Antibody variants against a Drosophila nuclease-like domain

The target is the TNase-like domain of Staphylococcal nuclease domain-containing protein 1 from Drosophila melanogaster.

Target sequence: LRTEAIVEFVASGSRLRIFVPKDSCLVTFLLAGISCPRSSRPALNGVPAQEGEPFGDEALTFTRERVLQRDVSVHIDTTDKAGSSVIGWLWTDSGANLSVALVEEGLAEVHFSAEKSEYYRQLKIAEDRAKAAKKNIWTN

Starting antibody Fv, numbered sequentially along VH and along VL: VH: QVQLVQSGAEVKKPGASVKVSCKAFGYTFTEYYMHWVRQAPGQGLEWVGWIFPELGDTNYAQKFQGRVTMTRDTSISTAYMELSRLRSDDTAVYYCARLHNRINGEDIWGQGTMVTVSS VL: DIQMTQSPSSVSASVGDRVTIACRASESSDDRFNWYQQRPGKAPQLLIYAISNLASGVPSRFSGSGSGTDFTLTINSLQPEDFATYYCQQFYNSVLTFGGGTKLEIK

All structures and binding changes described here are computed predictions, not experimental observations.

Is binding preserved in the VL Arg32Phe/Ser94Glu mutant? Probably not; it is predicted to be reduced. In CDR-L1, VL Arg32 forms a salt bridge with target Glu115 and hydrogen bonds to Tyr120 and the Val110 backbone. Phenylalanine lies against the same patch but cannot make those bonds. In CDR-L3, VL Glu94 trades a backbone hydrogen bond to target Glu115 for a salt bridge with Lys116. The polar losses may outweigh the gains, though neither swap is tested alone. The starting design remains the reference, the best design so far.

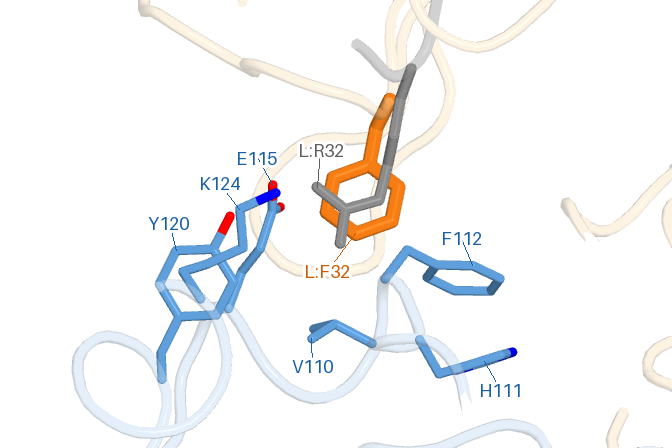
VL Arg32Phe is shown with the old side chain gray, the new one orange, and target Val110, His111, Phe112, Glu115, Tyr120 and Lys124 blue. Each close-up shows one of several predicted models, with close polar atoms joined by dashes; the description keeps to bonds found in a majority of the models.

How would a mutant differing from the reference only by VH Asp57Thr/VL Ser94Glu compare in affinity? Its predicted affinity is higher. VL Glu94 stays against target Phe112, as the serine does, and adds a carboxylate that pairs with Lys116. In CDR-H2, VH Asp57 has no lasting contact, and threonine only grazes target Thr78. The new charge pair is a plausible explanation, but the VH swap may contribute too. Both swaps enter the reference.

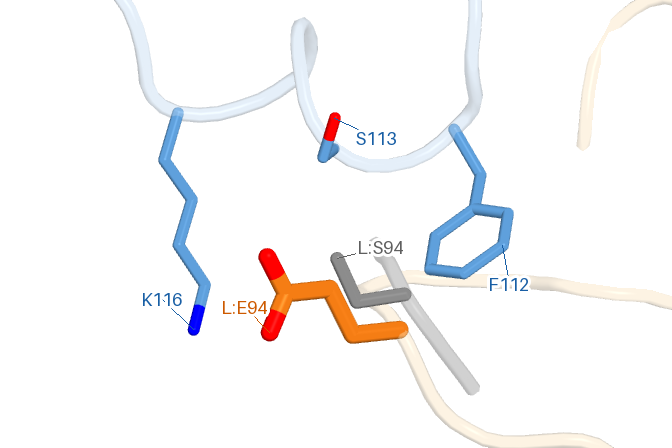
VL Ser94Glu is shown with target Phe112, Ser113 and Lys116.

Is the VH Leu99Asp/VL Arg32Phe mutant worth pursuing? Yes, it is predicted to bind far better. In CDR-H3, VH Asp99 meets target Phe112, whereas the leucine makes no consistent contact. VL Phe32 replaces the arginine's polar bonds with a ring resting against target His111, Phe112, Glu115 and Tyr120, a largely aromatic patch. Elsewhere, VH Arg102 exchanges a salt bridge with target Glu127 for one with Glu53 and settles against Pro37. Since VL Arg32Phe also appears in the first mutant, its value may depend on the surrounding residues. Both swaps are carried forward.

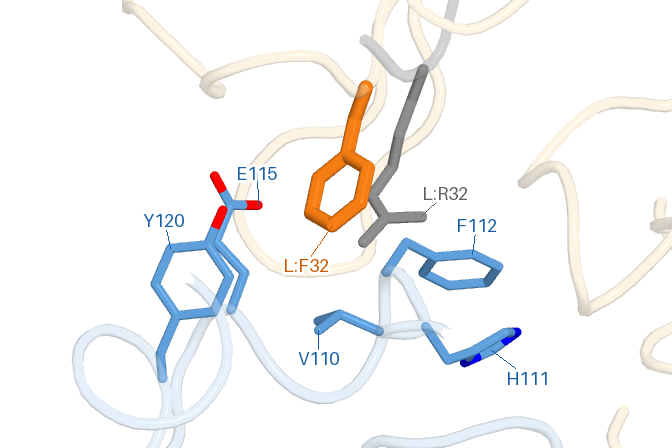
VL Arg32Phe is shown with target Val110, His111, Phe112, Glu115 and Tyr120.

Is binding impaired by VL Phe32Arg/Tyr92Leu? Yes, the model predicts that it is. The restored arginine bonds to target Glu115 and Tyr120, but gives up the contact with His111 and brings its positive charge near Lys124. At VL position 92, tyrosine and leucine alike only brush target Glu115. This suggests that a ring suits VL position 32 better in this background, although an indirect cost of losing VL Tyr92 is possible. The reference is unchanged.

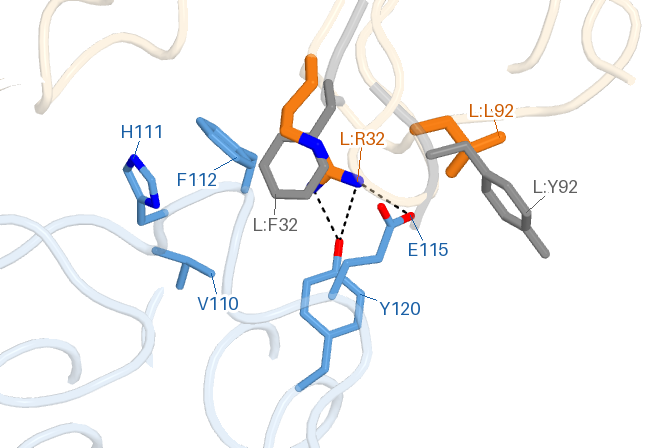
VL Phe32Arg/Tyr92Leu is shown with target Val110, His111, Phe112, Glu115 and Tyr120.

What is the effect of VH Asn101Thr/VL Glu94Ser on binding? Strongly negative, by prediction. In CDR-H3, VH Thr101 keeps the contact with target His111 and adds a hydrogen bond to Ser35. The short, neutral VL Ser94 loses the salt bridge with target Lys116 and only skims Phe112 and Ser113. Losing the glutamate therefore looks the likelier cause. Neither swap is kept.

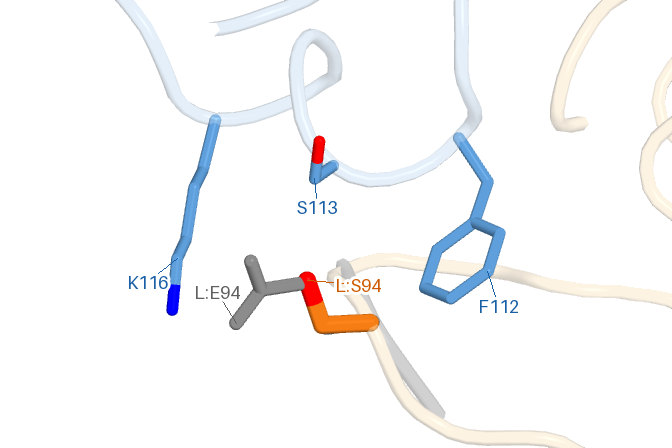
VL Glu94Ser is shown with target Phe112, Ser113 and Lys116.

Is VH His35Met/Asn104Gly a better binder, a worse binder, or equivalent? A worse binder, as modelled. VH Asn104, in CDR-H3, sits against target His111 and Phe112 and hydrogen bonds to the backbone of Val110 and Phe112. Glycine has no side chain to do this. In CDR-H1, VH Met35 makes fuller contact with target Phe112 than histidine does, apparently without making up for the missing amide. The reference stands.

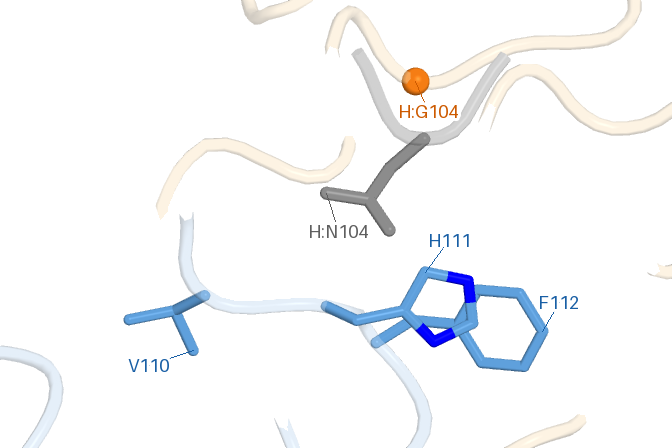
VH Asn104Gly is shown with target Val110, His111 and Phe112.

Is binding preserved in the VH Arg102Met/VL Glu94Ala mutant? No, it is predicted to fall sharply. In the reference, VH Arg102 pairs with target Glu53 and Glu109, and VL Glu94 with target Lys116. Neither replacement is charged, so lost salt bridges are a reasonable inference. The mutant cannot be placed reliably on the target, leaving its own contacts unknown. Both swaps are dropped.

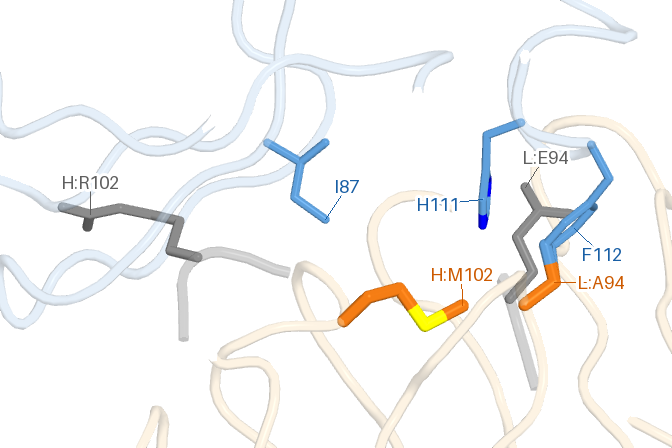
VH Arg102Met/VL Glu94Ala is shown with target Ile87, His111 and Phe112, the reference laid onto the mutant's pose.

Imagine the reference with only VL Asp30Gly/Phe91Pro changed: how would its affinity compare? Its computed affinity is much lower. VL Asp30, in CDR-L1, hydrogen bonds to target Tyr120 and pairs with Arg121, while VL Phe91, in CDR-L3, leans on target Phe112. The swaps remove a charge and an aromatic ring, and glycine and proline could also reshape the loops. No dependable complex emerges to show which matters more. The reference stays as it is.

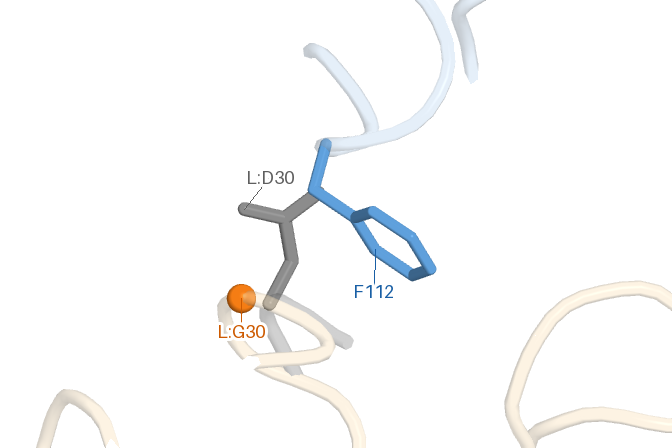
VL Asp30Gly is shown with target Phe112, the reference laid onto the mutant's pose.

Is the VH Arg102Ser/Asn104Pro mutant worth pursuing? No, it is expected to bind far worse. Serine cannot reproduce the arginine's salt bridges with target Glu53 and Glu109. Proline lacks the side-chain amide that holds the target backbone at Val110 and Phe112, and it constrains the loop. CDR-H3 plausibly loses much of its grip, though the modelled arrangement is too uncertain to confirm it. Neither swap is kept.

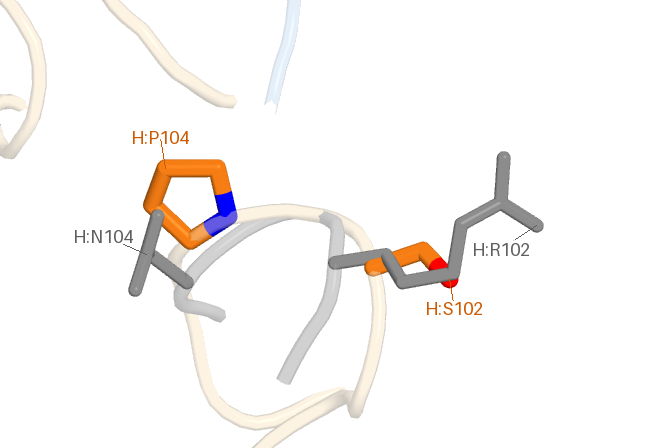
VH Arg102Ser/Asn104Pro is shown with the reference laid onto the mutant's pose and no target residue near enough to draw.

Is binding impaired by VL Asn93Lys/Glu94Gly? Yes, severely, according to the prediction. In CDR-L3, VL Lys93 retains the backbone hydrogen bond to target Glu115 and comes against Lys116. VL Gly94 gives up the salt bridge with that lysine and the contacts with target Phe112 and Ser113. VH Arg102 also loses its pairing with target Glu53. As with serine and alanine at VL position 94, the missing glutamate is a likely cause. The reference is unchanged.

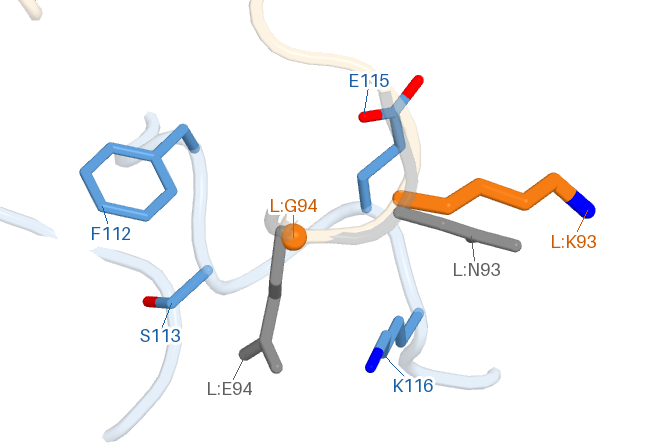
VL Asn93Lys/Glu94Gly is shown with target Phe112, Ser113, Glu115 and Lys116.

What does VH Asn101Tyr/Arg102Met do to binding? The predicted effect is strongly negative. A bulky ring replaces the asparagine beside target His111, and methionine again removes the positive charge facing target Glu53 and Glu109. The lost charge fits the earlier mutants at VH position 102, but without a trustworthy pose, crowding by the tyrosine cannot be excluded. Both swaps are set aside.

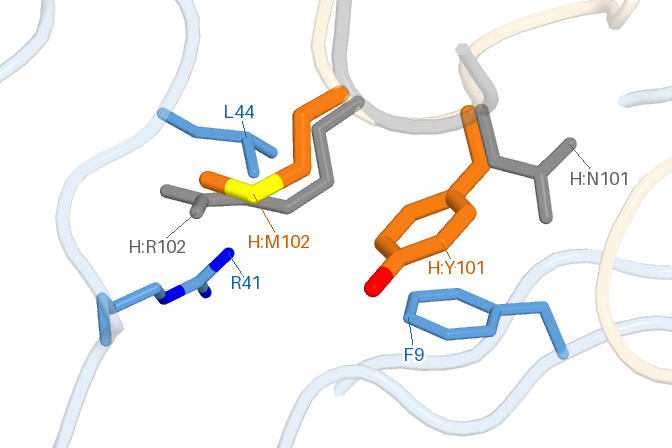
VH Asn101Tyr/Arg102Met is shown with target Phe9, Arg41 and Leu44, the reference laid onto the mutant's pose.

Is VH Thr28Asn/Leu55Lys better, worse, or equivalent? A far worse binder, in the model. VH Thr28, in CDR-H1, hardly reaches target Gln50, whereas VH Leu55, in CDR-H2, nestles among target Thr78, Thr79, Asp80, Ser85 and Ile87. Putting a charge in that snug site may be costly, even with an aspartate nearby. This reading rests on the reference, because the mutant's placement is uncertain. The reference stands.

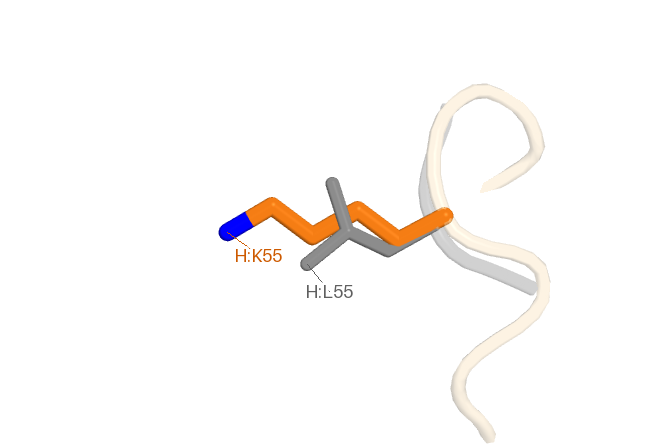
VH Leu55Lys is shown with the reference laid onto the mutant's pose and no target residue near enough to draw.

Is binding preserved in the VL Asp30Gly/Asn93Lys mutant? Preserved and slightly improved, the model predicts. VL Gly30 loses the aspartate's bonds to target Tyr120 and Arg121, while VL Lys93 keeps the backbone hydrogen bond to target Glu115. VH Asn101 shifts from target His111 to Ser35. These contacts do not explain the gain. The result does suggest that VL Phe91Pro and VL Glu94Gly, the earlier partners of these swaps, drive the losses in those mutants. Both swaps join the reference.

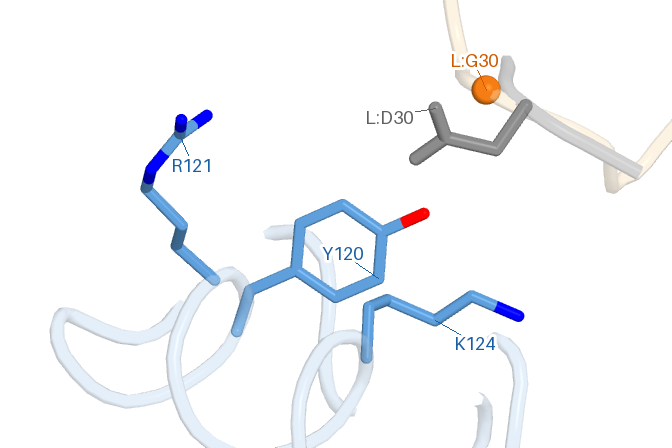
VL Asp30Gly is shown with target Tyr120, Arg121 and Lys124.

How would affinity compare if only VH Leu55Phe/Arg102His were changed? It is predicted to be far lower than the reference's. Phenylalanine is hydrophobic but may be too large for the leucine's site by target Thr78 and Ile87. Histidine is shorter than arginine and mostly neutral, so it is probably a poor partner for target Glu53 and Glu109. With no reliable structure of this complex, the effects cannot be told apart. Neither swap is kept.

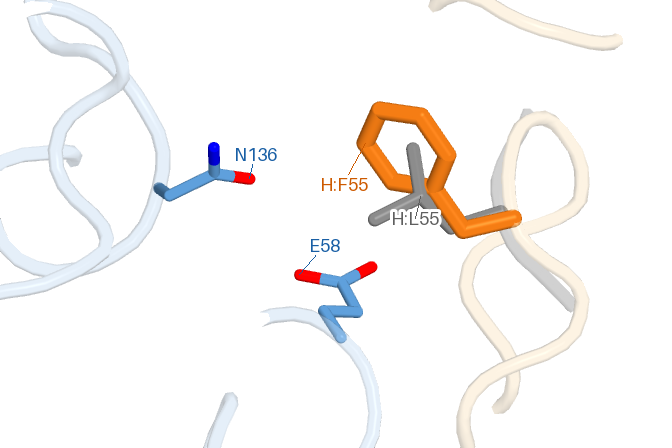
VH Leu55Phe is shown with target Glu58 and Asn136, the reference laid onto the mutant's pose.

Which design comes out best overall? It carries VH Asp57Thr/Leu99Asp and VL Asp30Gly/Arg32Phe/Asn93Lys/Ser94Glu. It is predicted to bind far better than the start, through a confidently modelled interface.

Final sequence: VH: QVQLVQSGAEVKKPGASVKVSCKAFGYTFTEYYMHWVRQAPGQGLEWVGWIFPELGTTNYAQKFQGRVTMTRDTSISTAYMELSRLRSDDTAVYYCARDHNRINGEDIWGQGTMVTVSS VL: DIQMTQSPSSVSASVGDRVTIACRASESSGDFFNWYQQRPGKAPQLLIYAISNLASGVPSRFSGSGSGTDFTLTINSLQPEDFATYYCQQFYKEVLTFGGGTKLEIK

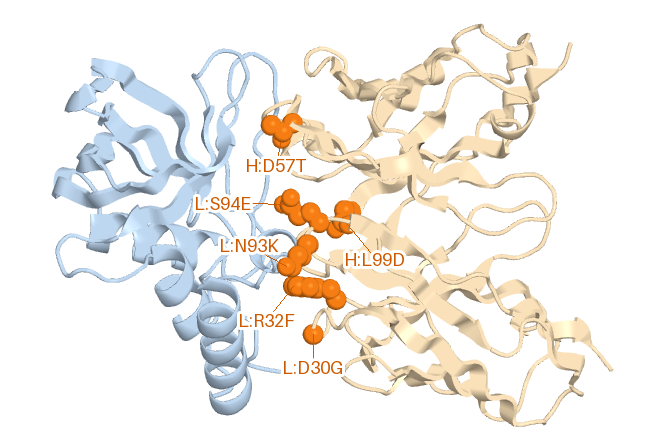
The final complex is shown with the target pale blue, the binder pale orange, and side chains that differ from the start as orange spheres.

What does this target want from a binder? Because the swaps come in pairs, each position's role is inferred. The predictions favor surrounding target Phe112 with the aromatic rings of VH Tyr33, VL Phe32 and VL Phe91, alongside VH Asp99 and an amide at VH Asn104 that bonds to the target backbone. They favor complementary charges, with VL Glu94 facing target Lys116 and VH Arg102 facing target Glu53 and Glu109. VH Glu31 and VH Glu54 also pair with target Arg41 and Arg15, respectively, but are never varied. Against the target's strands, the preference is for a medium-sized aliphatic side chain, VH Leu55.

What should be avoided? The predictions disfavor neutral residues at VL 94 or VH 102, glycine or proline at VH 104, proline at VL 91, and lysine or a bulky ring at VH 55. They leave more freedom at VL 30 and VL 93.